Editing a nanobody against a helix-turn-helix protein

The starting design is a nanobody (VHH) that rests all three of its binding loops on a largely helical surface of its target, a sigma factor-like helix-turn-helix DNA-binding protein from Flavobacteriaceae. All structures and outcomes here are computed predictions, untested by experiment.

Target sequence: MKTYSYDVPQDIFIRYQKAFEQVLDARHYEILRLRVEDGLGFSEIAKLYGLSTEYIRQCAELTFETLEQTGYVGKRVISK

Starting design: QVKLEESGGGLVQAGGSLRLSCAASERTSSRNEMAWFRQAPGAEREFVAVISGRLQQTYYADSVKGRFTISRDNAKVTVYLQMNNLKREDTAVYFCAVLGAGFRPHDPKSYDYWGQGTQVTVSS

Predicted structure:
């Protein structure tokens, strides 16, 4: 089964930060920022918020799908 | 200032359903998360569910998963809580709230605005 990366490249994040703030909710944007700028994993972010790791992962997935609809990002296959 | 008004509470038999509404006054930001909390007599205020603004992503306390559904209508500035298969332990005053600057949605201190509450009583 193929899997996909939901990571937003750092250069794309830096270039389009203002646009991302306009289309995302604050929680979704902050999760994105923590992953891209601070390099935090989903479990680390879940601990910060007192939420499950699965919920944080779902937030990141929805963030990526939202940004993909605007053309800023595309899915990348992770074949392993 | 945001004013919140809950409605839809009442007496219901166990196994029944109830739908709560929370109307916000003017100018509730579509970016703000909104939540339901509840408080039984003699207990601390307990997190029930939260919904994000634009993306409407939801998160539930384990005790209500599968039974309760939070939703919102950003055009009417209204948040709902559909409560199904109600149990006696669901008896409480239910409050809606708007998340402020805090990061922890389970923590009542993260919320800047609160409604007055609406009573839900589940009889046997």
């Amino acid at each position: 089964m193929k899997t996909y990366s939901y990571d937003v490249p750092q250069d794309i994040f830096i270039r389009y930060q203002k646009a991302f703030e306009q289309v995302l909710d604050a929680r979704h944007y902050e999760i994105l920022r923590l992953r891209v700028e601070d390099g935090l994993g989903f479990s680390e972010i879940a601990k910060l918020y007192g939420l499950s790791t699965e919920y944080i992962r779902q937030c990141a997935e929805l963030t990526f799908e939202t940004l993909e609809q605007t053309g800023y990002v595309g899915k990348r296959v992770i074949s392993k | 200032q945001v004013k919140l008004e809950e409605s839809g509470g009442g007496l219901v038999q166990a196994g029944g359903s109830l739908r709560l509404s929370c109307a916000a006054s003017e100018r509730t930001s579509s970016r703000n998360e909104m939540a339901w909390f509840r408080q039984a007599p003699g207990a601390e205020r307990e997190f029930v569910a939260v919904i994000s603004g634009r993306l409407q992503q939801t998160y539930y306390a384990d005790s209500v998963k599968g039974r309760f559904t939070i939703s919102r209508d950003n055009a009417k500035v209204t948040v709902y809580l559909q409560m199904n298969n109600l149990k006696r332990e669901d008896t409480a005053v239910y409050f809606c709230a708007v998340l402020g600057a805090g990061f922890r949605p389970h923590d009542p201190k993260s919320y800047d605005y609160w409604g007055q509450g609406t009573q839900v009583t589940v009889s046997s």

Numbering runs sequentially along each chain, not by an antibody scheme, and residues belong to the binder unless marked as the target's. In CDR1, Glu33 forms a salt bridge with target Arg27. In CDR2, Ser52 and the backbone of Gly53, Arg54 and Leu55 hydrogen-bond to target Asp25, while Gln57 and Tyr59 lie against target Tyr55 and its neighbors. CDR3 reaches target Arg27 and the stretch from target Lys47 to Leu51. Each step edits the working design, the best found so far, and is compared with it.

1. The model suggests that Gln57→Val leaves affinity far lower than before. Gln57 hydrogen-bonds to target His28 and rests against target Tyr55, Cys59 and Leu62. The variant has no reliable pose, perhaps because valine is shorter and cannot make that bond.

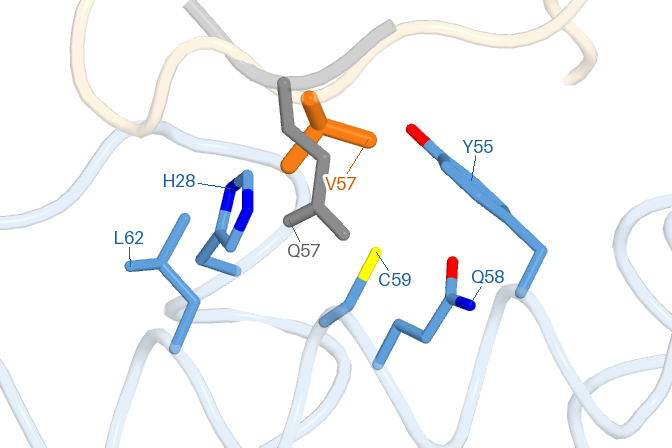
Gln57→Val laid onto the earlier pose, with the old side chain gray, the new one orange, and target His28, Tyr55, Cys59 and Leu62 blue. Only one of the repeated predictions is pictured each time, with dashes for its possible hydrogen bonds; the text follows the consensus of the predictions, so the two can differ.

2. If Leu55→Gly, Phe103→Tyr and Arg104→Gly are introduced, binding is predicted to weaken. Leu55 sits against target Asp25, His28 and Leu62, Phe103 and Arg104 touch target Tyr49, and Arg104 bonds to the target backbone. The variant's placement is uncertain. Two glycines remove side chains and may loosen the loops, but no single edit can be blamed.

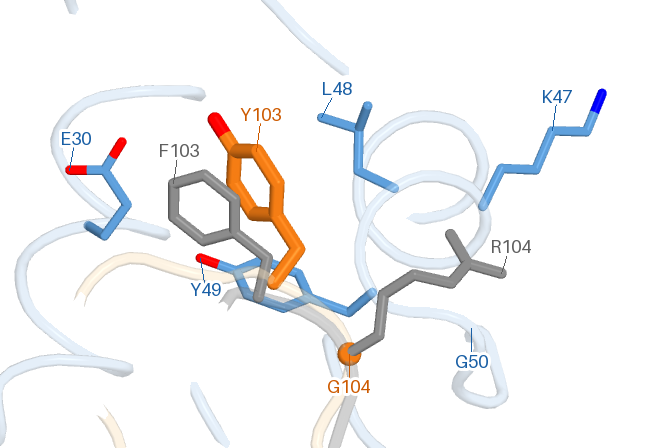
Phe103→Tyr and Arg104→Gly beside target Lys47, Leu48 and Tyr49.

3. Next come Gly102→Pro, Phe103→Leu and His106→Gln. Predicted affinity improves. Where glycine had no steady contact, Pro102 meets target Ala26, Arg27 and Glu30 and makes a backbone hydrogen bond to that arginine. Leu103 and Gln106 keep their predecessors' bonds to target Arg27 and Gly50, and Arg31 gains contacts from target Leu24 to Ala26. Proline may stiffen the loop in a useful shape, though its share is not isolated. All three edits enter the working design.

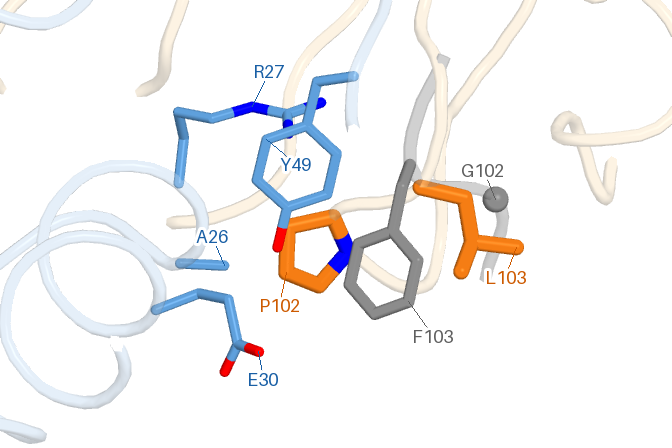
Gly102→Pro and Phe103→Leu near target Ala26, Arg27, Glu30 and Tyr49.

4. The model suggests that Arg31→Lys with Leu103→Tyr lowers affinity. Arg31 hydrogen-bonds to the backbone of target Glu21 and Leu24, whereas lysine, with the same charge but no broad guanidinium group, only grazes target Asp25. Tyr103 adds contact with target Leu48 and Tyr49, but Pro102 loses its bond to target Arg27. Either edit could be responsible.

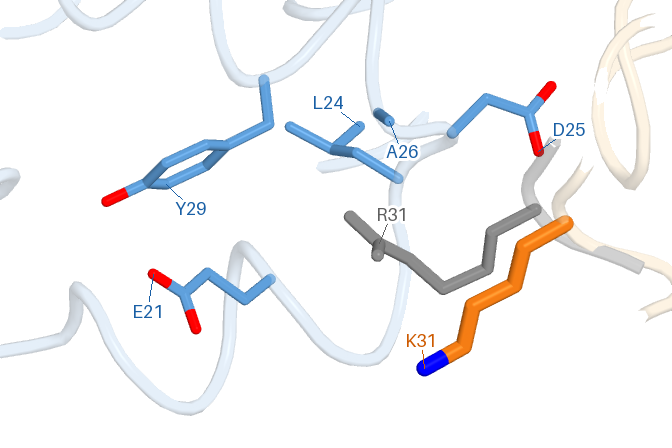
Arg31→Lys near target Glu21, Leu24, Asp25 and Ala26.

5. With Gln57→Tyr and Thr58→Trp, binding is expected to weaken greatly. Thr58 only brushes target Tyr55, but Gln57 fits between that ring and target His28. No dependable pose emerges, and the two large aromatic side chains may simply crowd the site.

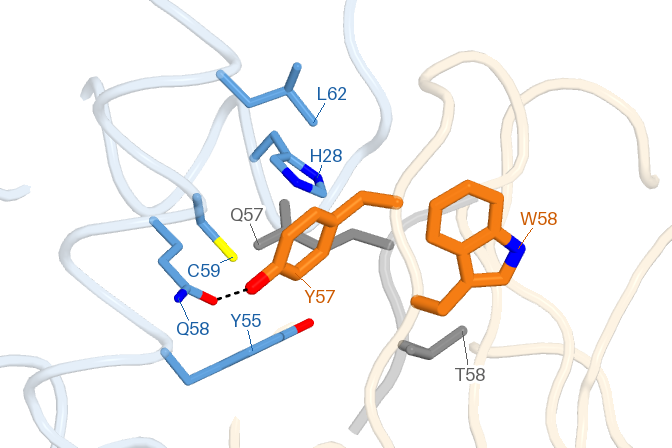
Gln57→Tyr and Thr58→Trp with target His28, Tyr55, Cys59 and Leu62.

6. This step pairs Arg31→His with Tyr59→Glu. Predicted affinity falls sharply. Tyr59 lies on target Leu51 and Tyr55 and bonds to the backbone of target Ser52. The variant cannot be placed with confidence. A carboxylate probably suits that nonpolar patch poorly, and histidine may lack arginine's reach to the target backbone.

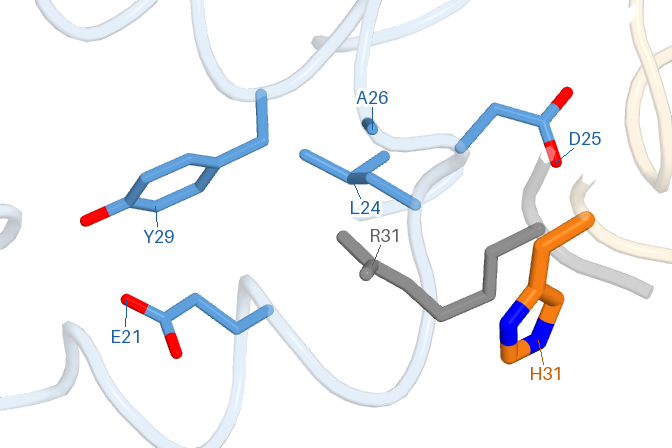
Arg31→His near target Glu21, Leu24, Asp25 and Ala26.

7. According to the model, Ser52→Arg with Leu103→Trp leaves affinity much lower. The small Ser52 hydrogen-bonds to target Asp25, and the Leu103 backbone to target Arg27. Although arginine complements aspartate in charge, no convincing pose results, so added bulk at either position may be the obstacle.

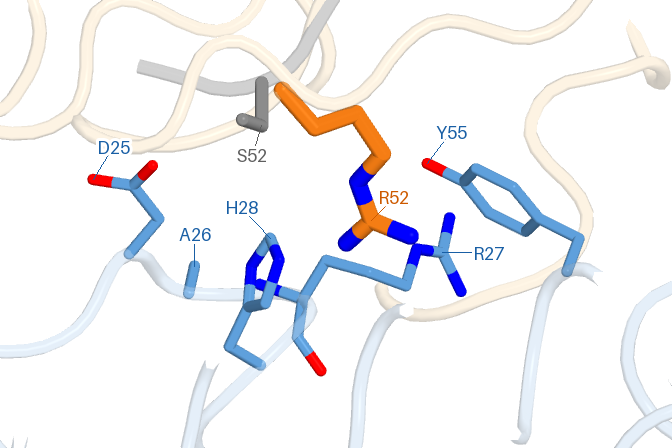
Ser52→Arg laid onto the earlier pose, beside target Asp25, Arg27 and His28.

8. If Arg31→Leu, Gly53→Ala and Gln57→Leu are made together, binding is predicted to weaken. Leu31 gives up arginine's hydrogen bonds, and Leu57 preserves glutamine's packing but not its bond to target His28. Ala53 keeps the backbone bond to target Asp25, while neighboring Ser52 loses its hold on that residue. The lost polar contacts are a plausible cause.

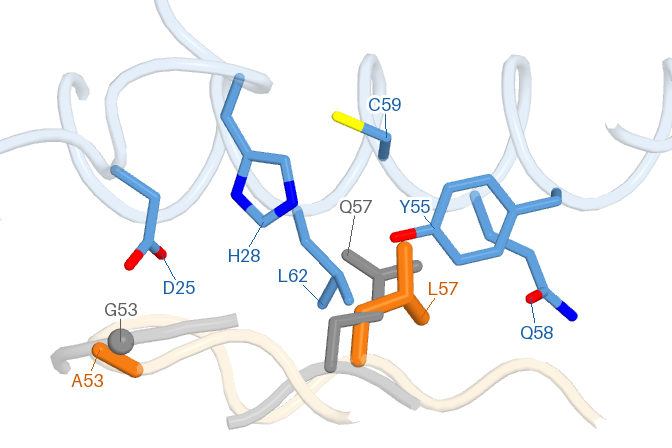
Gln57→Leu and Gly53→Ala with target Asp25, His28, Tyr55 and Leu62.

9. The edits here are Thr58→Pro and Ala101→Lys. Predicted affinity rises. Pro58, like threonine, hardly touches target Tyr55, and position 101 has no steady target contact before or after, so the contacts do not explain the gain. Both edits are carried forward.

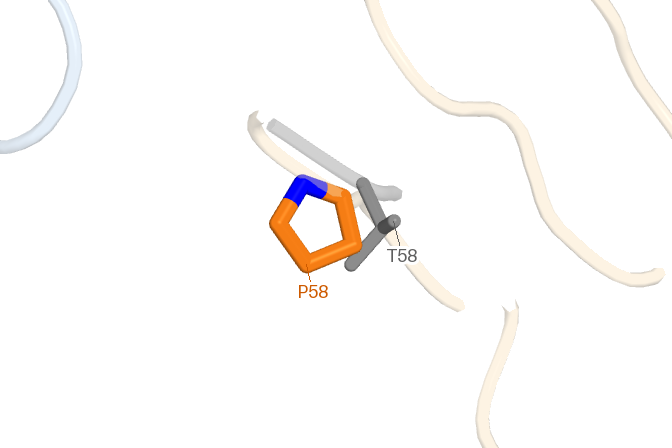
Thr58→Pro, with no target residue close enough to draw.

10. The model suggests that Pro105→Val leaves affinity far lower. Valine still touches target Leu51, but Pro102 loses its contact with target Ala26 and its bond to target Arg27, and Tyr59 its bond to target Ser52. The Pro105 ring may hold CDR3 in the shape these contacts need.

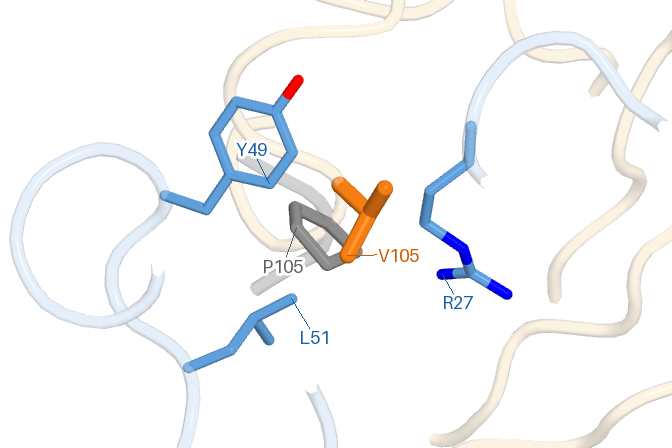
Pro105→Val beside target Arg27, Tyr49 and Leu51.

11. If Arg104→Leu is introduced, binding is expected to weaken. Leucine stays against target Tyr49 but cannot replace arginine's hydrogen bonds to the backbone of target Lys47 and Leu48. Carbonyls at a helix end are often free to accept such bonds, which probably explains the preference for arginine.

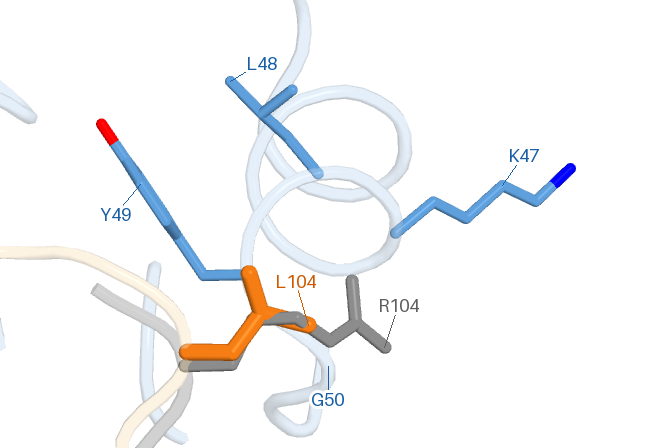
Arg104→Leu beside target Lys47, Leu48 and Tyr49.

12. Leu103→Trp is now tried alone. Predicted affinity drops steeply. Tryptophan keeps the backbone bond and adds packing against target Ala26, Arg27 and Tyr49, yet Pro102 and Tyr59 suffer the same losses as in step 10. The large ring appears to win its contacts at the expense of more useful ones.

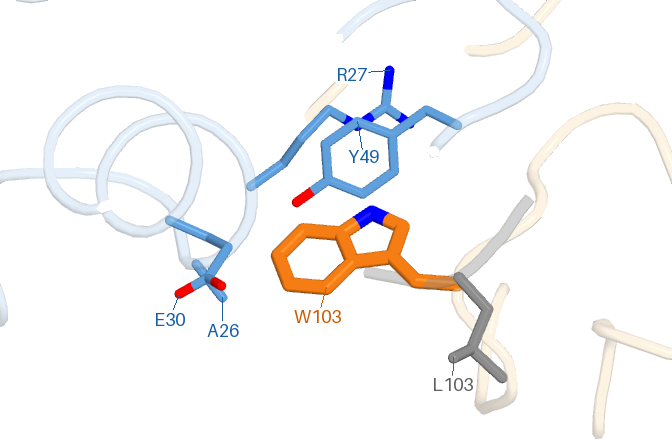
Leu103→Trp near target Ala26, Arg27 and Tyr49.

13. In the model, Pro105→Glu leaves affinity much lower than before. Proline rests on target Leu51, whereas the variant finds no reliable pose. Charge beside leucine may hurt, but since nonpolar valine also fares badly, loss of the ring is the likelier common cause.

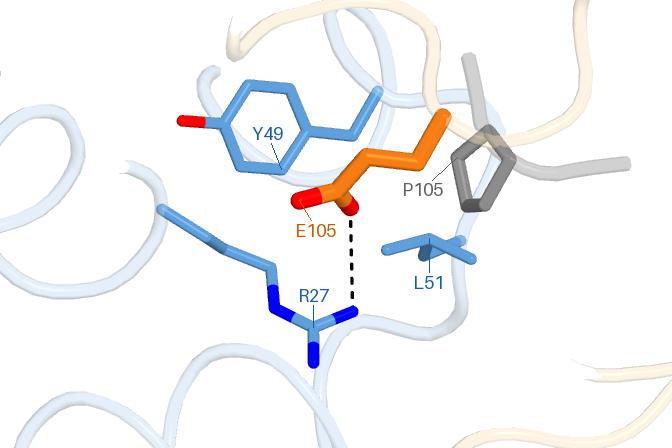
Pro105→Glu beside target Arg27, Tyr49 and Leu51.

14. With the reversion Pro58→Thr, binding is predicted to stay about the same. Either residue only skims target Tyr55, and contacts gained by Arg31 and Arg54 bring no clear benefit. This points to Lys101 as the likelier source of the gain in step 9. The working design keeps Pro58.

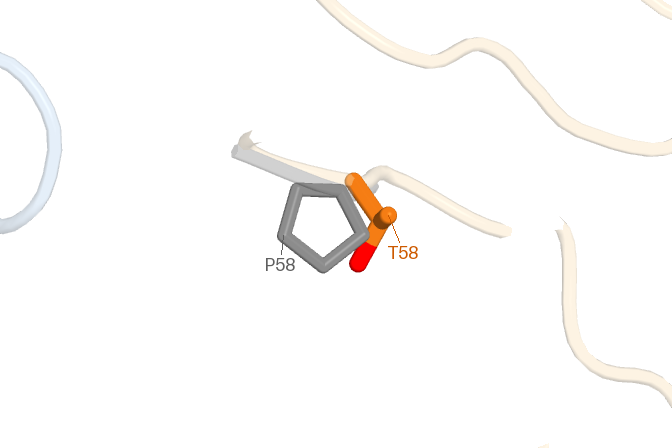
Pro58→Thr, with no target residue near enough to show.

15. The next edit is Ser29→Phe, in CDR1. Predicted affinity improves. Neither residue touches the target steadily, so the contacts offer no explanation. Phe29 joins the working design.

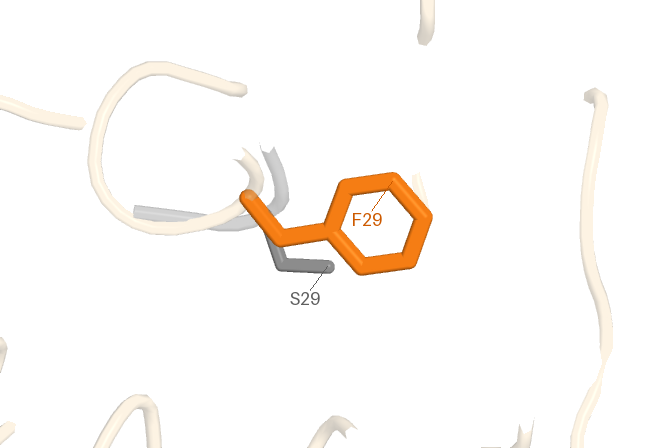
Ser29→Phe, with no target residue within drawing range.

16. The model suggests that Gly53→Pro with Pro58→Asn reduces affinity. Pro53 touches target Asp25 but loses glycine's backbone bond to it, as expected of a residue with no amide hydrogen. That may be the cause, although Asn58, still only brushing target Tyr55, cannot be excluded, since adjacent Tyr59 loses its bond to target Ser52.

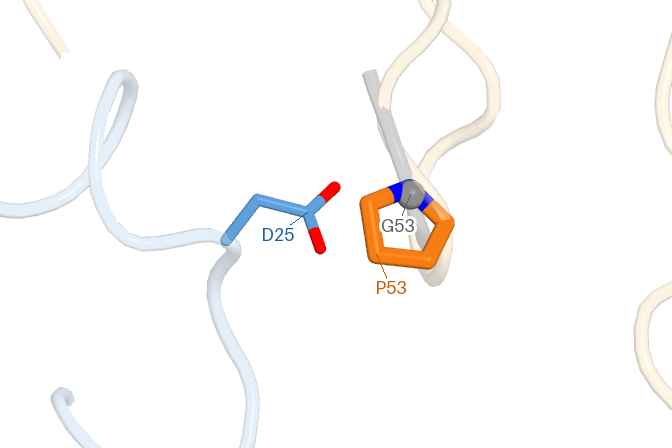
Gly53→Pro beside target Asp25.

17. If Gly53→Asn, Pro58→Tyr and Pro102→Trp are introduced, binding is predicted to weaken greatly. Gly53 bonds to target Asp25, Pro102 fits against target Ala26 and Arg27, and Pro58 is peripheral. All three replacements are larger and the variant has no trustworthy pose, so crowding or altered loop shape is plausible.

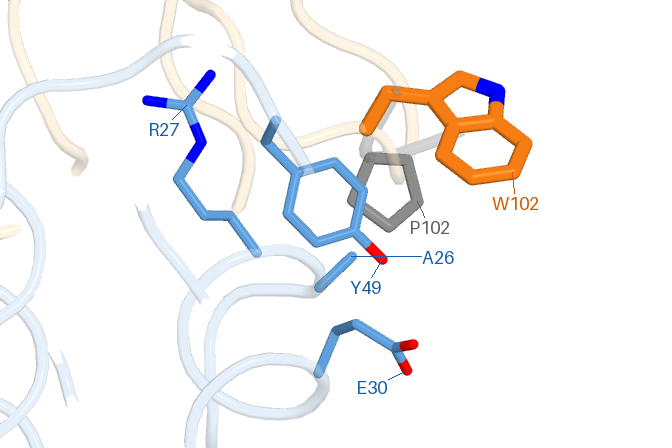
Pro102→Trp near target Ala26, Arg27 and Glu30.

18. This step combines Glu33→Leu, Ser52→Lys and Arg54→Tyr. Predicted affinity falls a long way. Leucine cannot form the salt bridge to target Arg27, lysine may be too long beside target Asp25, and tyrosine may not reproduce the Arg54 bond to the backbone of target Gln22. The pose is uncertain and these effects cannot be separated.

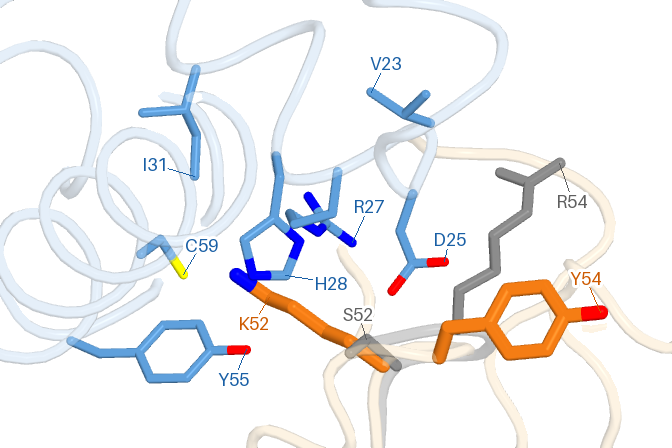
Arg54→Tyr and Ser52→Lys laid onto the earlier pose, near target Val23, Asp25, Arg27 and His28.

The best design overall is that of step 15, carrying Ser29→Phe, Thr58→Pro, Ala101→Lys, Gly102→Pro, Phe103→Leu and His106→Gln. It is predicted to bind far better than the start, with moderate confidence in its modelled interface.

Final design: QVKLEESGGGLVQAGGSLRLSCAASERTFSRNEMAWFRQAPGAEREFVAVISGRLQQPYYADSVKGRFTISRDNAKVTVYLQMNNLKREDTAVYFCAVLGKPLRPQDPKSYDYWGQGTQVTVSS

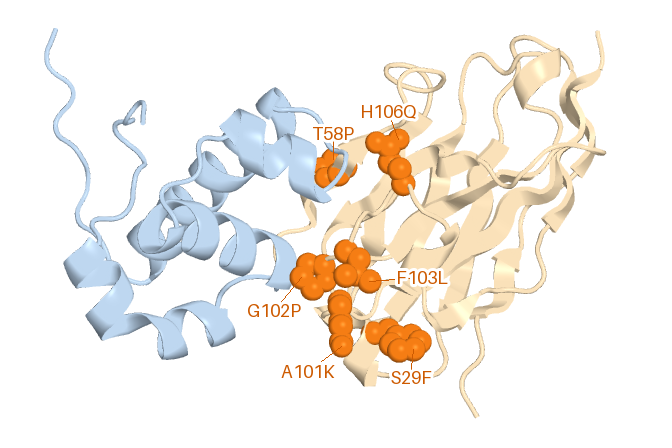
The whole final complex, with the target pale blue, the binder pale orange and side chains that differ from the start as orange spheres.

The predictions favor a binder that holds target Asp25 with a small Ser52 and the backbone of positions 53 to 55, and target Arg27 with an acidic Glu33 and the backbone of Pro102 and Leu103. Nearby, they favor a polar Gln57 reaching target His28, with Leu55 and Tyr59 covering nonpolar surface, though of these CDR2 positions only 57 is tested alone. Single edits in CDR3 support leucine over tryptophan at 103, a hydrogen-bonding arginine at 104 and a rigid proline at 105. Phe29, and probably Lys101, help without steady contact. The predictions argue against bulk around target Asp25, nonpolar replacements for hydrogen-bonding side chains, and extra packing that pulls Pro102 from target Arg27.